Tuning an antibody against a bacterial cupin

The starting design is an antibody Fv that sits against a cupin from Alphaproteobacteria, mostly through the three CDR loops of its VH chain. All structures and outcomes here come from a prediction model rather than measurement, so real binding may differ.

Target: MARVYQREDWARHPTRQSGEWEGGEANVTVILHDSVDAGAGPRLHTHPYPETFIIEAGRAVFTVGDEELEAGPGQILVVPANTPHKFRTLGPMKSIHIHANPKFDTRWLE

Starting design: VH: QVQLVQSGAEVKKPGASVKVSCKAFGYTSTNNDNHWVRQAPGQGLEWVGWIDLYDGITRYAQKFQGRVTMTRDTSISTAYMELSRLRSDDTAVYYCARPYFIPIDPDDSWGQGTMVTVSS VL: DIQMTQSPSSVSASVGDRVTIACQASQYKKNWLNWYQQRPGKAPQLLIYKEDNLDSGVPSRFSGSGSGTDFTLTINSLQPEDFATYYCQQYTSDGMTFGGGTKLEIK

Predicted starting complex, target first:
Amino acid sequence: MARVYQREDWARHPTRQSGEWEGGEANVTVILHDSVDAGAGPRLHTHPYPETFIIEAGRAVFTVGDEELEAGPGQILVVPANTPHKFRTLGPMKSIHIHANPKFDTRWLE
Amino acid sequence: QVQLVQSGAEVKKPGASVKVSCKAFGYTSTNNDNHWVRQAPGQGLEWVGWIDLYDGITRYAQKFQGRVTMTRDTSISTAYMELSRLRSDDTAVYYCARPYFIPIDPDDSWGQGTMVTVSS
Amino acid sequence: DIQMTQSPSSVSASVGDRVTIACQASQYKKNWLNWYQQRPGKAPQLLIYKEDNLDSGVPSRFSGSGSGTDFTLTINSLQPEDFATYYCQQYTSDGMTFGGGTKLEIK
């Protein structure tokens, strides 16, 4: 049977689509990212699962292991399990981050 | 991490207004909400309101509706809180903060606080 | 209109003691409960987010737990730097709500 999750369960912002949803039995956790500044992004970290970044608008520089790469609209970036990564936005950005796990699980390296 | 630096202490008379500034330095977080929290001497923390730095939308605690105005000037990375018709029980340290909201990075930053003293 | 009730309002303890601080929320909000530490003369500092996740650099002697409307902060093997005031905090649809605080004093 289909389940519908209400906006108040995942989006916390009145005008922007930013928030998180820990999917549990859906086996994914989803972050809606909506940032307005350049240079925004997390410290270096890993997850014990892959993370997928879907870039809807804007651009960012990703550090993934030993590589740096720029990603932008229309691209999907996949970070393998246990791979150190971070990103920094180059300006306003909208993206969807999918964690291949029922719950958020982050190990900070910085 | 974003560093938040606030304007200096103020002494005001009842009925006056005060405007406190909060300037951001360093890396910006993925959280664009700038909150204001106050603490009267010897008391706990009390939320005043927040402003979305991107679109300027505000929400204020019910206690402050009609007396507080929050604005921002993105060209100088500065948020403002103005509290009007001051009374003695508004004496407090006023903090600006970008507290944890979305767990991409638990980037929680607070200004040093601004003492506002309201005395007759 | 969500209220947070902390207990006790103060506690005296010695270095090495184990301390437990309770927080009760008037409404259940999954994964929205945080803990802040405030040292005298300083701004509050995030300690624990989403009920049981330590912020970066927070010593492992701190732990958070709880479910529903009942939450606890535990400090194992209290250190001199832990004498501070602790606040639970929850996000609401309007913003932030804080508990009344628990002042931890050296005995």

Numbering runs sequentially along each chain, not by an antibody scheme. Binder residues carry a VH or VL label, and unlabelled residues are the target's.

In CDR-H3, VH I104 rests among target I31, H33, P42 and H97, while VH D105 pairs with R43. CDR-H1 and CDR-H2 cover H13 through R16 and the region around V36. From the other chain, VL W32 lies against R12, and VL K50 pairs with E20 and E22. This design is the current lead, and each new design builds on the lead of the moment.

Does the antibody bind the target better with VL W32Y?

Prediction: No, about the same. The tryptophan lies against R12, whereas the tyrosine touches E20 and hydrogen bonds to it. VH D52 also gains a hydrogen bond to T15, but the exchange appears to be an even one.

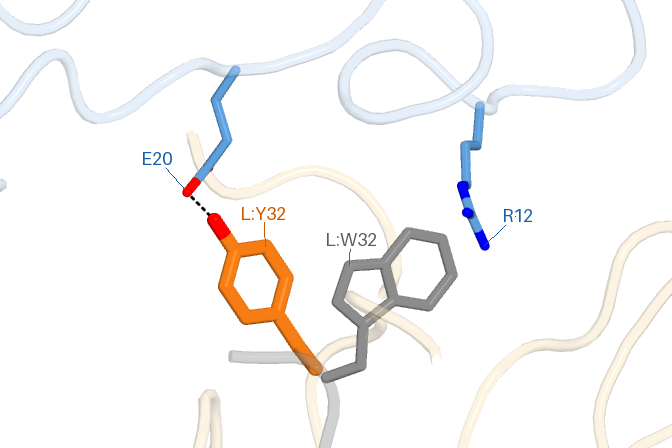
VL W32Y near target R12 and E20, with the old side chain gray, the new one orange and target residues blue. Each close-up shows one of several predicted models, with close polar atoms joined by dashes; a bond that most other predictions lack is treated as absent in the text.

Is binding stronger or weaker with VL K50I?

Prediction: Neither; about equal. Isoleucine gives up both salt bridges and only grazes E22 and F104. A new salt bridge between VL D52 and target K103 may compensate.

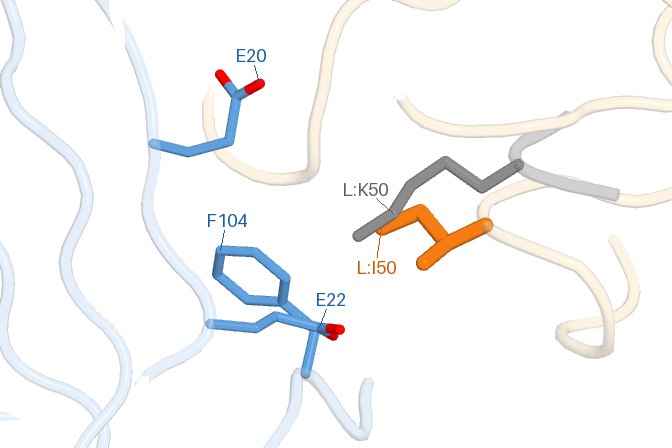
VL K50I beside target E20, E22 and F104.

Before VH D105R goes on the order sheet, does it hurt binding?

Prediction: Yes, binding suffers badly. The aspartate touches P42 and pairs with R43, and with arginine the antibody cannot be placed reliably. Putting a positive charge beside R43 is a likely cause.

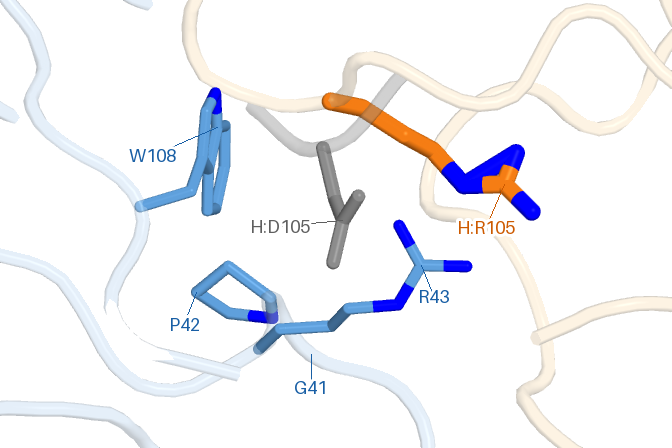
VH D105R with target G41, P42, R43 and W108.

Does VH T30V improve binding?

Prediction: No, it stays about the same. Valine, similar in size to threonine, keeps A40 and G41 but loses H33. The hydroxyl seems dispensable in this pose.

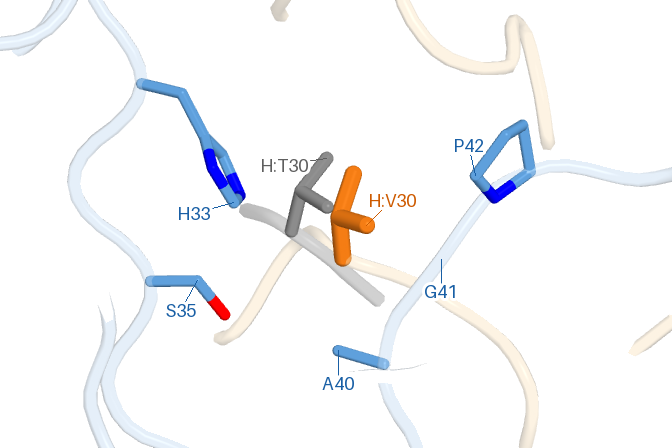
VH T30V near target H33, A40 and G41.

Which word fits binding with VH P106R, stronger or weaker?

Prediction: Weaker. Proline rests on W108, while the arginine design has no dependable pose. Another positive charge near R43 may be unwelcome.

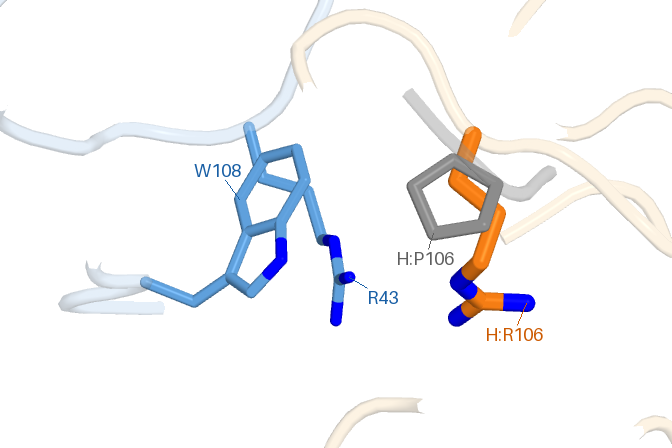
VH P106R with target R43 and W108.

Do VH Y54S and VH P103E together hurt binding?

Prediction: No, the pair is essentially neutral. Serine still touches V36, suggesting that the ring is optional. Glutamate trades proline's contacts with E20 and F104 for I31, and CDR-H1 picks up contacts with G41 and S35.

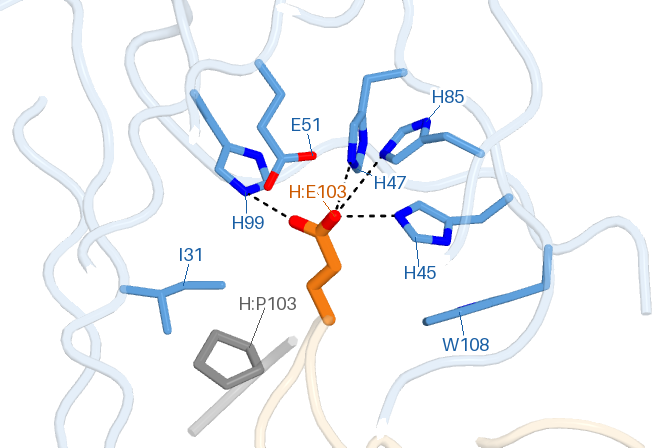
VH P103E near target I31, E51 and W108, with the old binder laid onto the new pose.

Does the antibody bind better with VH Y54L?

Prediction: No, about the same. Leucine keeps V36 and adds R16, and VH N32 gains hydrogen bonds to the target backbone. VL W32 loses R12, which may offset those gains.

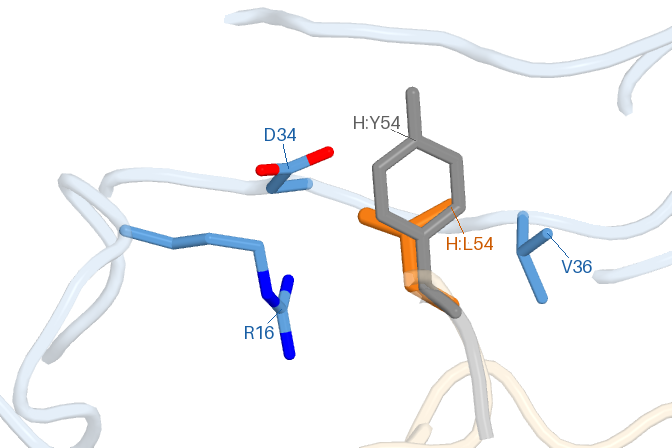
VH Y54L beside target R16, D34 and V36.

Is binding stronger or weaker with VH F101W plus VH I102F?

Prediction: Neither; about equal. Tryptophan keeps R12 and spreads onto S18, G19 and H33, while phenylalanine meets F104 in place of G19. VH D107 also pairs with R43. The contacts do not explain why this wider footprint brings no gain.

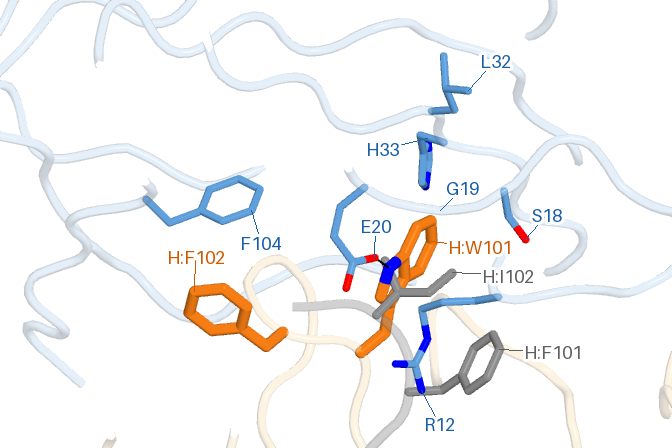
VH F101W and VH I102F among target R12, S18, G19, H33 and F104.

Would VH Y54W hurt binding?

Prediction: Yes, binding suffers. Tyrosine sits on V36, but tryptophan leaves the placement of the antibody uncertain. Since designs with serine or leucine here hold level, the double ring may be too bulky.

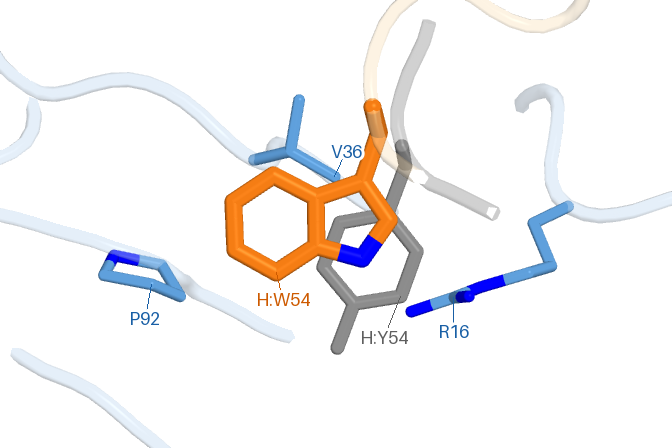
VH Y54W with target R16, V36 and P92.

Does the antibody bind better with VH N31D and VH P103E?

Prediction: Yes, better, and this becomes the current lead. The asparagine has no lasting contact, but the aspartate forms a salt bridge with R16, nestles against S35 and V36, and hydrogen bonds to the backbone of V36 and D37. The glutamate leaves E20 and F104 for I31, close to the like charge of E51.

The pose shifts too, bringing VH I104 into a backbone hydrogen bond with G41. The aspartate's network is a tempting explanation, but neither mutation is tested alone, so both share the credit and carry forward.

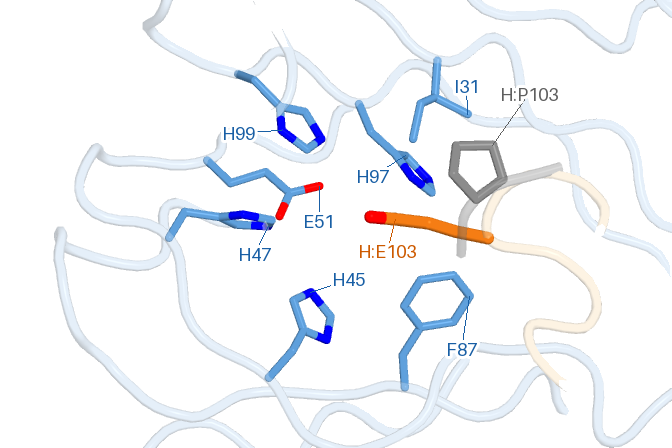
VH P103E near target I31, E51, F87 and H97, with the old binder laid onto the new pose.

Does VH D31Y make binding stronger or weaker?

Prediction: Weaker. Tyrosine touches only S18, giving up the salt bridge and hydrogen bonds. The pose moves, and VH T30 loses its bond to D37. This site seems to suit a small polar side chain.

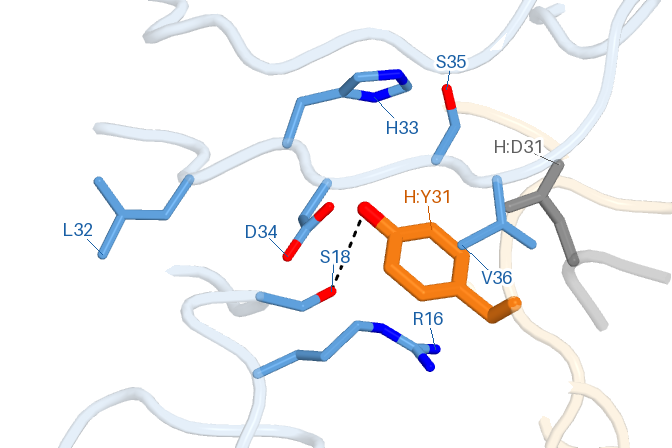
VH D31Y among target R16, S18, S35 and V36.

Does VH I102R cost any binding?

Prediction: Yes, binding suffers. Isoleucine only brushes E20 and I31, and arginine makes a salt bridge with E20. However, VH D31 loses its bond to the D37 backbone and VH I104 its bond to G41, which may outweigh the new pairing.

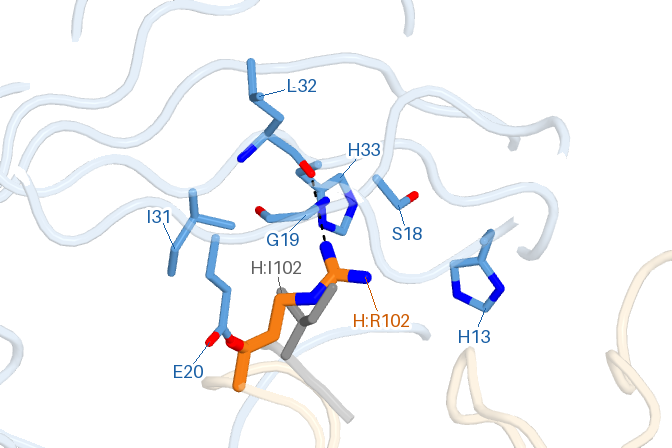
VH I102R near target G19, E20 and I31.

Is binding better with VH P106F?

Prediction: No, about the same. In the current lead, proline touches P42 and R43, while phenylalanine finds no consistent partner. Those contacts apparently contribute little.

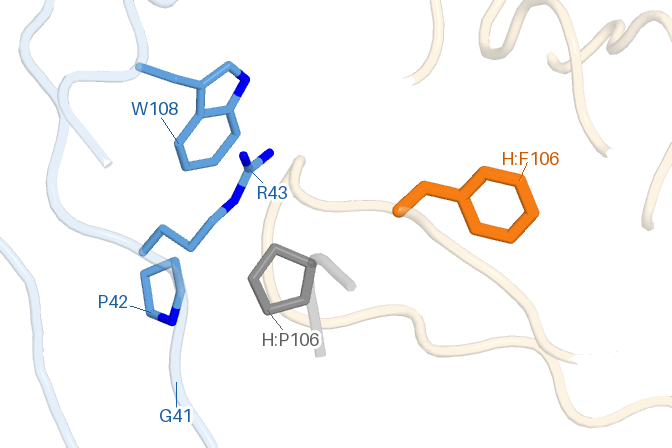
VH P106F with target P42, R43 and W108.

Stronger or weaker: how does the VH D105Y design bind?

Prediction: Stronger, making it the current lead. In the shifted pose, the aspartate has no regular partner. Tyrosine lies against H33 and G41 and hydrogen bonds to H33 and the G41 backbone, so its ring and hydroxyl both seem useful. VH E103 also moves clear of E51 and bonds to E20 through its backbone.

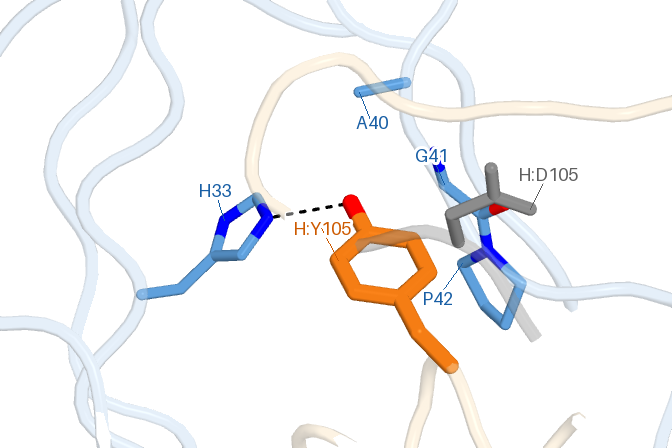
VH D105Y beside target H33, A40, G41 and P42.

Before ordering VH D33V, should we expect it to hurt binding?

Prediction: No, it helps, and the mutation joins the current lead. Aspartate only skims H13, whereas valine fits against both H13 and P14. A compact nonpolar group probably suits these rings better than a charge that prefers water. VH F101 also reaches H13, and the VH T30 backbone bonds to R16.

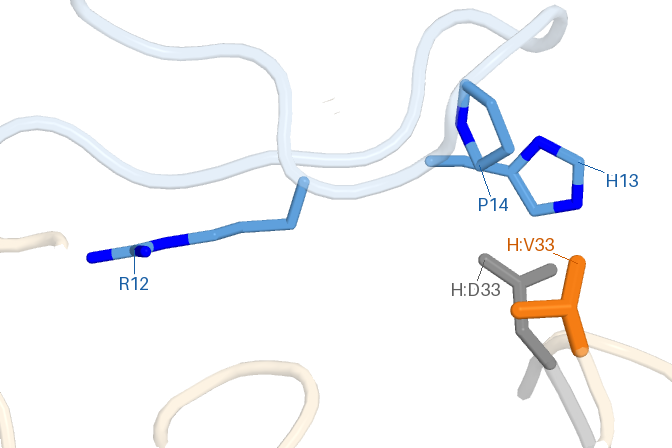
VH D33V beside target R12, H13 and P14.

Does the antibody bind better with VH Y27N?

Prediction: No, about the same. Tyrosine's contact with A40 gives way to a glancing one with G41, suggesting that this position carries little load.

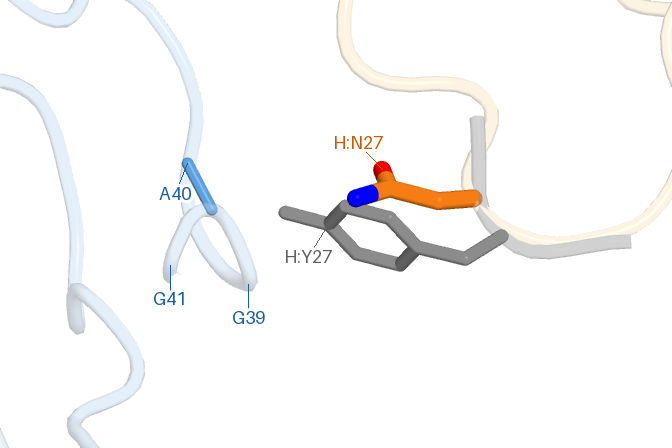
VH Y27N near target G39, A40 and G41.

Is binding stronger or weaker with VH D31N and VH I102L?

Prediction: Neither; about equal. Asparagine keeps the hydrogen bonds to R16, S35 and V36, and leucine covers R12, G19 and E20 just as isoleucine does. The aspartate has no salt bridge to R16 in the current lead, so size and hydrogen bonding may now matter more than charge.

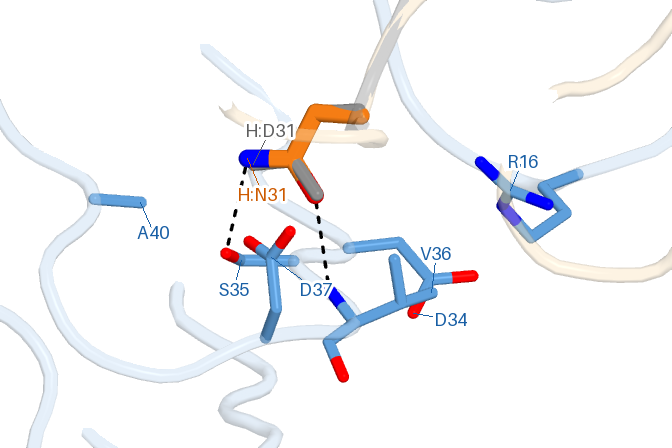
VH D31N among target R16, S35, V36 and D37.

Do VH F101T and VH I104W together hurt binding?

Prediction: Yes, severely. Phenylalanine lies across R12, H13 and S18, while threonine hardly reaches the target. Tryptophan keeps isoleucine's contacts with I31, P42 and F87 and adds H33, G41 and H97, but VH D31 and VH D52 lose hydrogen bonds to S35 and H13, respectively. The missing ring, crowding by tryptophan, or both could be responsible.

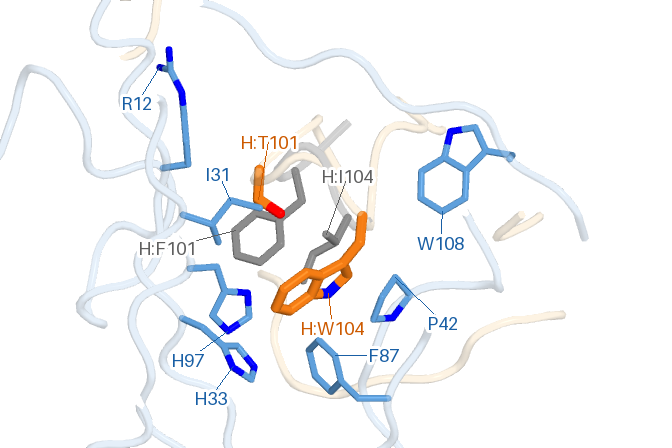
VH F101T and VH I104W with target R12, I31, H33, P42, F87 and H97.

The best design overall carries VH N31D, VH D33V, VH P103E and VH D105Y, with VL unchanged. It is predicted to bind far better than the start, and its interface is modelled with confidence.

Final design: VH: QVQLVQSGAEVKKPGASVKVSCKAFGYTSTDNVNHWVRQAPGQGLEWVGWIDLYDGITRYAQKFQGRVTMTRDTSISTAYMELSRLRSDDTAVYYCARPYFIEIYPDDSWGQGTMVTVSS VL: DIQMTQSPSSVSASVGDRVTIACQASQYKKNWLNWYQQRPGKAPQLLIYKEDNLDSGVPSRFSGSGSGTDFTLTINSLQPEDFATYYCQQYTSDGMTFGGGTKLEIK

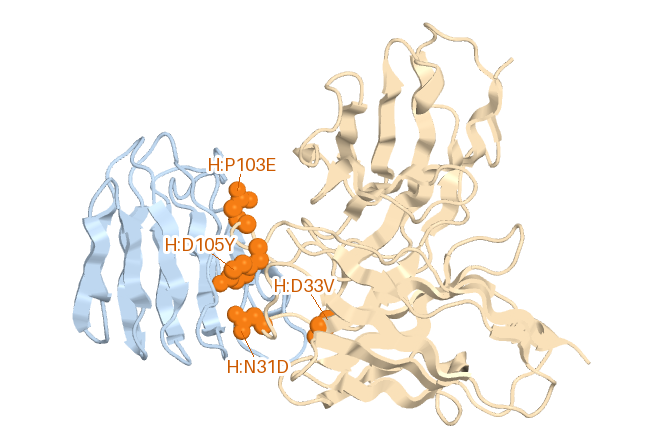
The final complex, with the target pale blue, the binder pale orange and side chains that differ from the start as orange spheres.

So what does this cupin want from a binder? The predictions favor a CDR-H3 with well-fitted nonpolar and aromatic side chains: VH F101 across R12 and H13, isoleucine or leucine at VH 102, VH I104 against I31, P42 and F87, and a tyrosine at VH 105 that bonds to H33 and G41. In CDR-H1, they favor a small hydrogen-bonding residue at VH 31, beside S35 and V36, and a compact hydrophobic one at VH 33, against H13 and P14. Glutamate at VH 103 is favored only as part of a pair with VH N31D.

VH 27, VH 30, VL 32 and VL 50 tolerate the substitutions tried. The predictions argue against arginine at VH 102, VH 105 or VH 106, tyrosine at VH 31, tryptophan at VH 54, and shrinking VH 101 while enlarging VH 104.